A two-helix minibinder against a MerR family regulator

The target, a MerR family transcriptional regulator from Kribbella (possibly a single domain of it): MFGIDELAGRFGLATHVLRHWEDQGLLTPAARVGGQRRYDESHVARVVMIQRAKAAGLSLEQIRRMFEAPGGPERRRILAEQDAALDEQIREAHESKRLIEHALTCDQPDFTECPAFHQLISALSPRTG

The starting binder, 63 residues long: NRRKRRRLRILGEEFEIVVRYFRKEIGYHARRGDKDGVANALDLFSFQVRLFVLEYIRIVNAP

The site is largely helical. The target presents a nonpolar surface that includes Val44, Ala45, Val48, Met49, Ala53, Met66 and Leu79, together with the charged side chains of Arg52, Arg75 and Arg76. The binder's first helix lies along target residues 42 to 52, and its second reaches across from Arg75 to Ala56. All structures and binding outcomes described here are computed, and none has been measured. Each variant is made from the best design so far, called the template, and is compared with it.

1. L44F replaces a leucine in the binder's second helix that rests against target Met66 and Arg75. Versus the template, the variant is predicted to be the stronger binder. Phe44 keeps both partners and also reaches target Phe67, although binder Phe47 and Leu54 lose touch with target Leu58 and Leu86, respectively. The added aromatic contact may account for the gain in this background. L44F is carried forward.

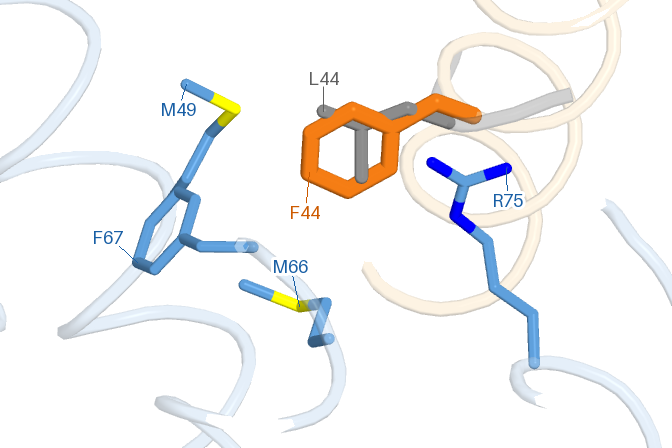
L44F beside target Met49, Met66, Phe67 and Arg75, with the old side chain in gray, the new one in orange and target residues in blue. Dashes in these pictures mark polar contacts in a single prediction; the text follows the consensus of the predictions, so the two can differ.

2. D43R reverses the charge of a second-helix aspartate that forms salt bridges with target Arg75 and Arg76. The mutation is expected to weaken the complex greatly. Arg43 lies against target Arg76 and Leu79, both bridges are gone, and the binder shifts on the site. Exchanging attraction for repulsion next to Arg76 is the likely cause, and the template keeps Asp43.

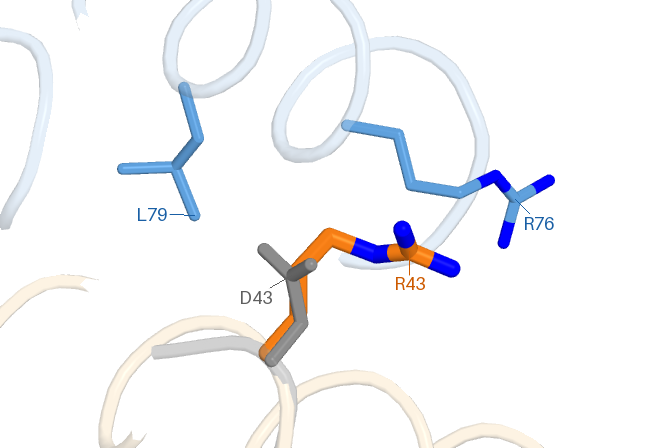
D43R with target Arg76 and Leu79, the old binder superimposed on the new pose.

3. E14Y changes a first-helix glutamate that touches target Val48 and pairs with the charge of Arg52. After this mutation, the predicted affinity is much lower. Tyr14 contacts target Phe11 as well as Val48 and Arg52, but it cannot form a salt bridge. The wider contact apparently does not repay the loss of the ion pair, and the variant is set aside.

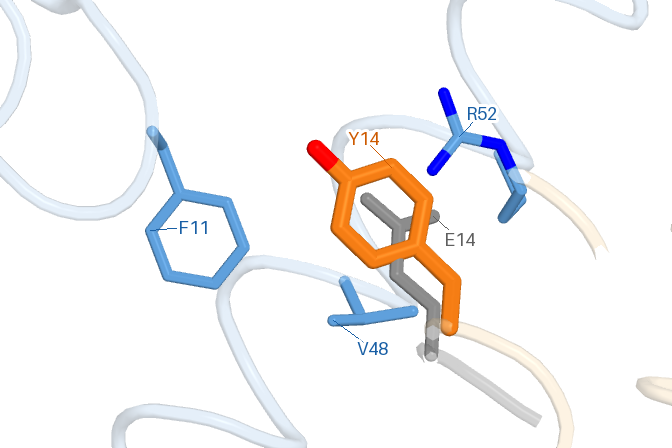
E14Y with target Phe11, Val48 and Arg52.

4. F44Y adds a hydroxyl to the binder ring that sits among target Met66, Phe67 and Arg75. Modelled binding deteriorates sharply. Tyr44 retains Phe67 and Arg75 but loses Met66, and binder Phe47 parts from Arg75. A hydroxyl is costly to remove from water unless it finds a hydrogen-bond partner, and this mostly nonpolar patch probably offers none. Phe44 stays.

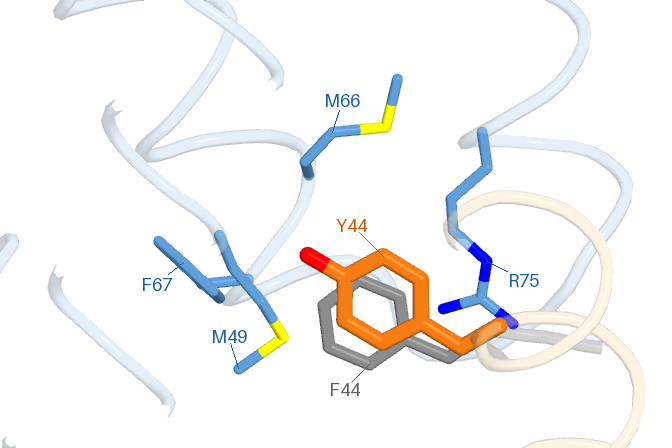
F44Y with target Met49, Met66, Phe67 and Arg75.

5. D43F puts an aromatic ring in place of the binder aspartate that bridges target Arg75 and Arg76. The variant shows a large loss of predicted affinity. Phe43 leans on target Arg76 and Leu79, the binder moves, and both Phe44 and Phe47 of the binder come away from Arg75. No positive charge is introduced here, which suggests that losing the carboxylate is harmful even without added repulsion. The mutation is dropped.

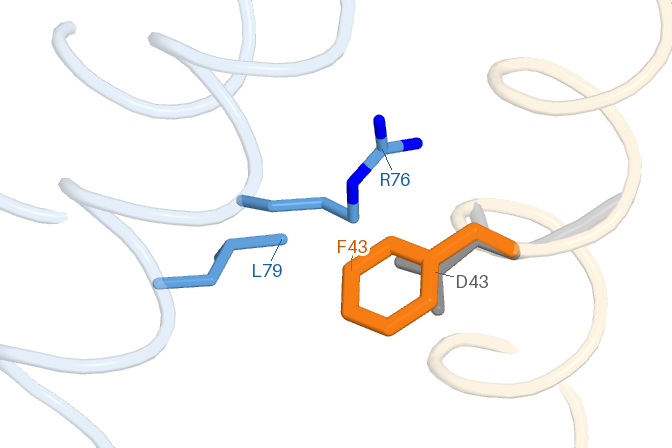
D43F with target Arg76 and Leu79, the old binder overlaid on the new pose.

6. L51V shortens a second-helix leucine that contacts target Arg52 and Ala53. In the computed comparison, this is a marked regression from the template. Val51 still meets Arg52 but no longer reaches Ala53, and binder Glu55 loses its packing against Arg52. Valine's shorter reach probably leaves the space underfilled, and its β-branching is also less favorable in a helix. Leu51 is retained.

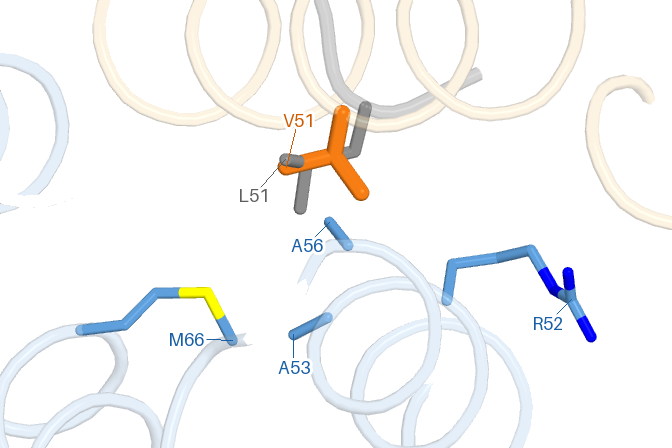
L51V with target Arg52, Ala53, Ala56 and Met66.

7. F52L exchanges a second-helix ring, which touches target Val48 and Arg52, for a smaller aliphatic group. Against the template, the variant is predicted to bind about equally well. Leu52 keeps only Arg52. Target Val48 also loses its contact with binder Val18 but gains one with Ile17. The ring seems dispensable when another nonpolar group takes its place, but with no gain the template is unchanged.

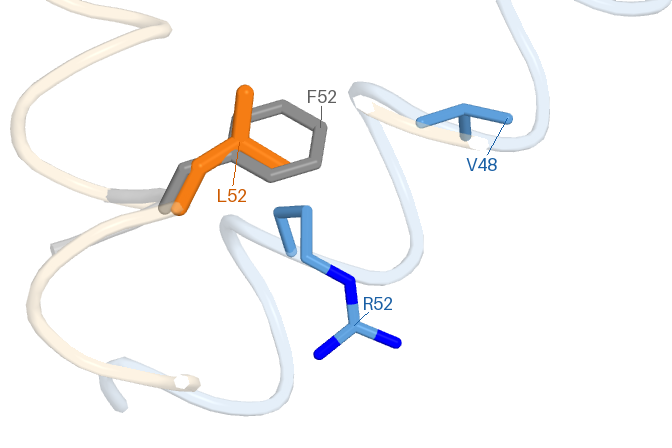
F52L with target Val48 and Arg52.

8. L51H places an imidazole where the binder's leucine meets target Arg52 and Ala53. The complex is expected to be far weaker. The variant cannot be placed on the target with any confidence, so there are no new contacts to interpret. On general chemical grounds, a polar ring may be a poor match for a spot suited to an aliphatic side chain. The variant is discarded.

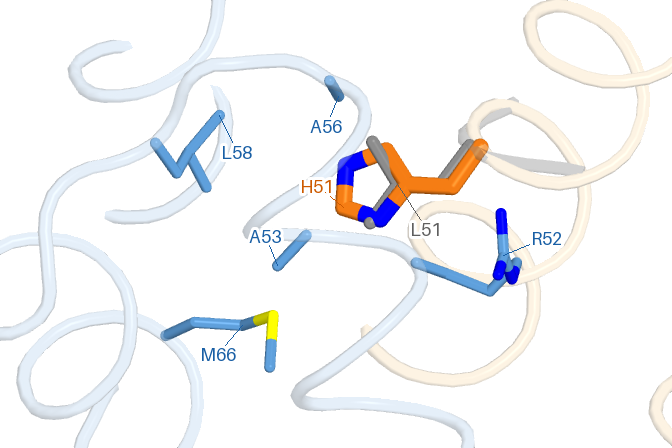
L51H laid onto the earlier design's pose, with target Arg52, Ala53, Ala56, Leu58 and Met66.

9. N40Y enlarges a second-helix asparagine that hydrogen-bonds to target Arg75. After the change, the computed affinity is about the same. Tyr40 bonds to the backbone of target Met66 and lies against Arg75 and Leu79. The binder repositions, so that its Phe47 gains target Gln82, Asp83 and Leu86, while Arg75 loses its salt bridge to Asp43 and its contacts with Phe44 and Phe47. Gains and losses plausibly cancel, and Asn40 remains in the template.

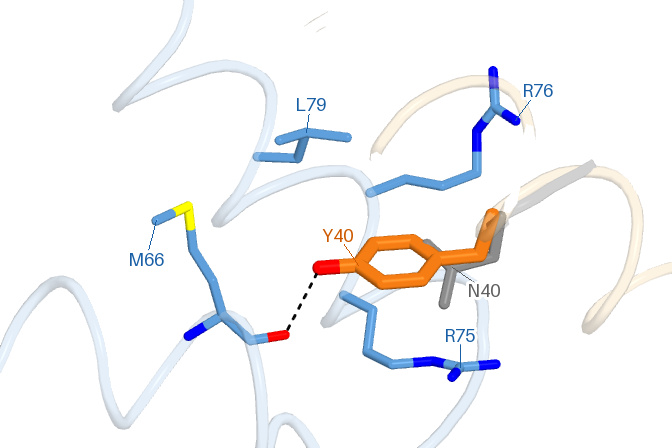
N40Y with target Met66, Arg75, Arg76 and Leu79, the old binder superimposed on the new pose.

10. D36R reverses the charge of a second-helix residue that has no persistent contact with the target. Predicted binding improves. Arg36 makes no lasting contact either, but one turn away binder Asn40 gains a hydrogen bond to the backbone of target Ala69, while binder Arg50 leaves target Leu79. The effect may be indirect, through local electrostatics or the seating of the helix; the contacts do not settle the cause. D36R joins L44F in the template.

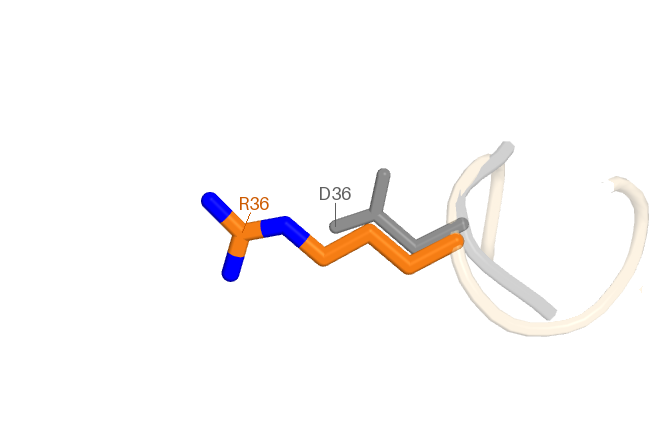
D36R, with no target residue near enough to be drawn.

11. D43Q substitutes a neutral amide for the binder aspartate, which in the present template touches target Gly72 and forms a salt bridge with Arg75. The result is a steep loss of predicted affinity. Gln43 keeps Gly72 and hydrogen-bonds to Arg75, while binder Asn40 loses its bond to target Ala69. Since arginine, phenylalanine and glutamine all do poorly here, the negative charge itself is probably what matters. Asp43 is kept.

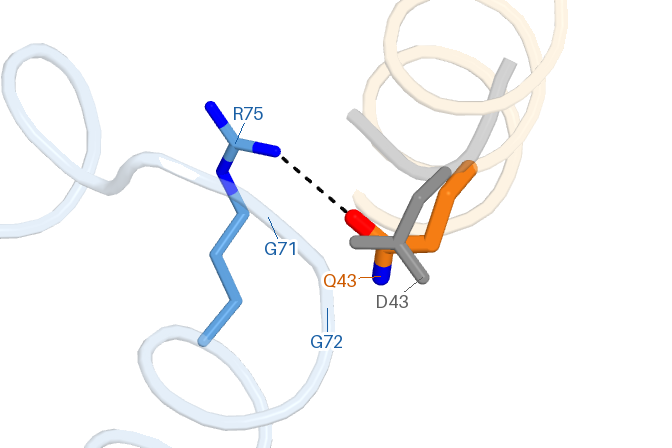
D43Q with target Gly71, Gly72 and Arg75.

12. N40D turns the binder amide that bonds to target Arg75 and the Ala69 backbone into a carboxylate. The prediction is a step back from the template. The binder shifts, Asp40 only grazes target Pro70, Gly71 and Arg75, and binder Phe44 loses target Met49. Asparagine and tyrosine can both donate a hydrogen bond to a backbone carbonyl, whereas aspartate cannot, which may outweigh any attraction to Arg75. The mutation is not adopted.

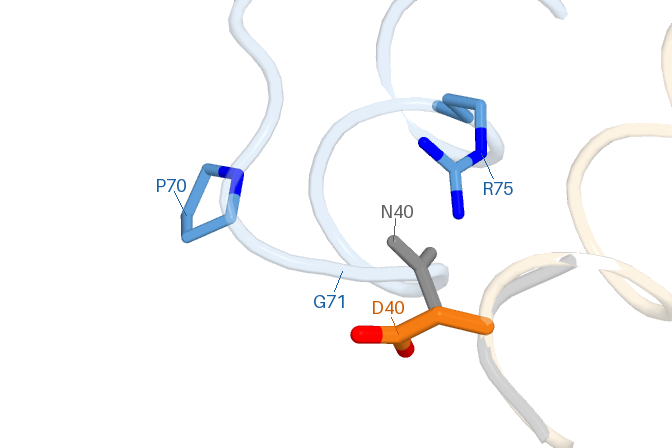
N40D with target Pro70, Gly71 and Arg75, the old binder overlaid on the new pose.

13. F44L restores the starting leucine where the binder's ring now contacts target Met49, Met66, Phe67 and Arg75. Versus the template, the variant is modelled as a roughly equal binder. Leu44 touches only Met66 and Arg75, but binder Val18 picks up Met49 and Phe47 regains target Leu58. These neighbors may compensate, and the advantage of phenylalanine in the first variant seems to depend on the background. The template retains Phe44.

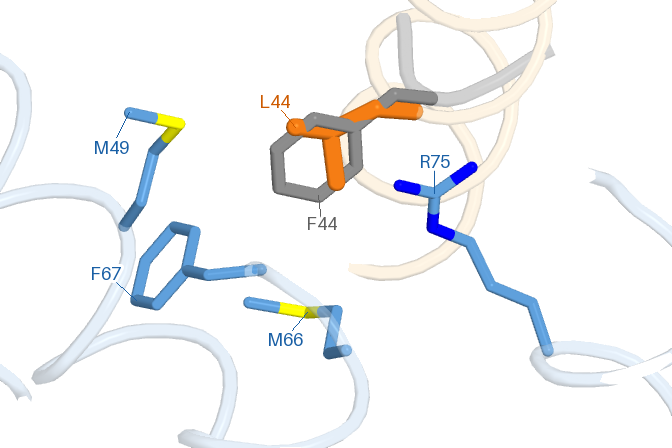
F44L with target Met49, Met66, Phe67 and Arg75.

14. L51W brings a bulky indole to the binder position that meets target Arg52 and Ala53. The mutation is expected to weaken the complex. Trp51 keeps both partners and extends to target Ala56, Leu58 and Met66. Elsewhere, binder Phe44 loses target Met49, and binder Arg50 comes close to the like charge of target Arg76. The large ring probably disturbs the surrounding fit by more than its extra contacts are worth, and Leu51 stays.

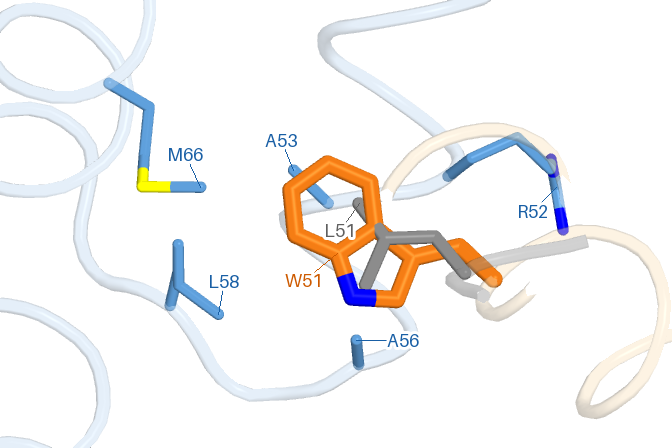
L51W with target Arg52, Ala53, Ala56, Leu58 and Met66.

15. I17L swaps a first-helix isoleucine, which rests on target Val44 and Ala45, for its isomer. After the swap, the predicted affinity is essentially unchanged. Leu17 contacts target Glu41 instead, and binder Phe44 loses target Met49. This edge of the interface appears to tolerate a change of partners. The template keeps Ile17.

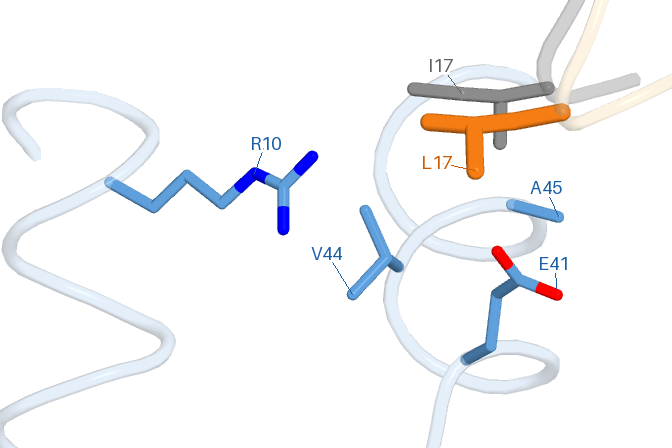
I17L with target Arg10, Glu41, Val44 and Ala45.

16. F44Y is now made in the template containing Arg36, where the binder's ring touches target Met49, Met66, Phe67 and Arg75. Computed binding deteriorates severely. Tyr44 loses only Met49 and this time keeps Met66, so the loss of Met66 in the fourth variant cannot explain both results. The shared feature is the hydroxyl, and the cost of burying it remains the likeliest reason. The variant is set aside.

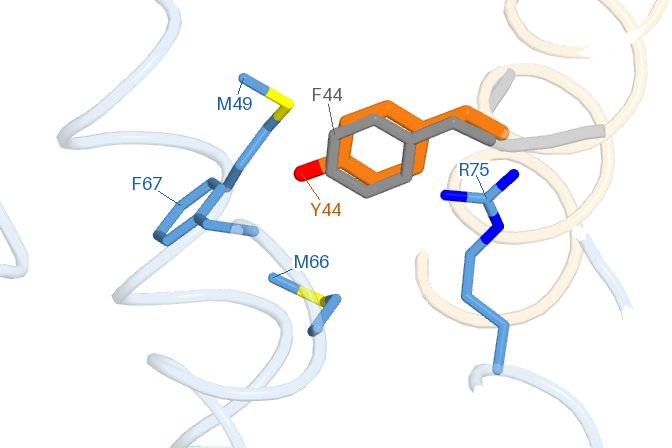
F44Y in the Arg36 background, with target Met49, Met66, Phe67 and Arg75.

17. V18Q replaces a first-helix valine that contacts target Val48 with a longer, polar side chain. The variant shows a large drop in predicted affinity. Gln18 touches target Val48 and Met49, but target Arg52 loses both its contact with binder Phe52 and its salt bridge with Glu55. The amide is probably ill suited to these nonpolar neighbors and may also unsettle the arrangement around Arg52. Val18 is retained.

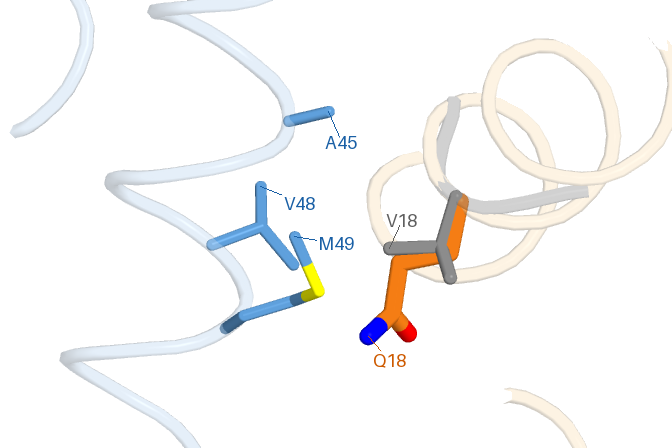
V18Q with target Ala45, Val48 and Met49.

The best design overall is L44F+D36R, which has a confidently modelled interface and is predicted to bind far better than the starting design. Its sequence is: NRRKRRRLRILGEEFEIVVRYFRKEIGYHARRGDKRGVANALDFFSFQVRLFVLEYIRIVNAP

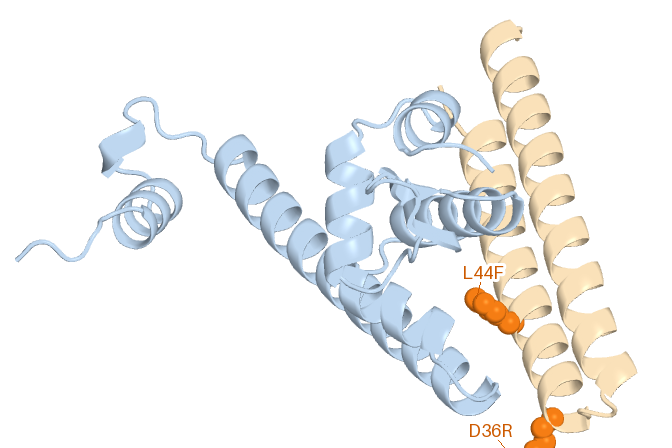
The whole final complex, with the target in pale blue, the binder in pale orange and the side chains of L44F+D36R as orange spheres.

Against this target, the predictions favor a nonpolar binder face with acidic side chains placed opposite the target's arginines. Binder Asp43 pairs with target Arg75, and binder Glu14 and Glu55 pair with target Arg52. Every replacement tried at 43 or 14 is strongly disfavored, even one that preserves a hydrogen bond or adds packing. Acid is not favored everywhere, however. Binder position 40 does better with a hydrogen-bond donor that reaches the target backbone, asparagine or tyrosine, and position 36 does better with arginine than with aspartate despite having no steady contact.

In the nonpolar center, the predictions favor leucine at binder position 51, valine over glutamine at 18, and phenylalanine at 44, where leucine does about as well once Arg36 is present. Positions 17 and 52 also accept leucine. Binder Tyr21, Phe22 and Gln48 cover target Met49, and binder Phe47 lies on target Met66, Arg75 and Leu79, but these positions, like Glu55, are untested by mutation. The changes to avoid are removing the charge at 14 or 43, putting polar groups at 18, 44 or 51, and making position 51 smaller or much larger than leucine.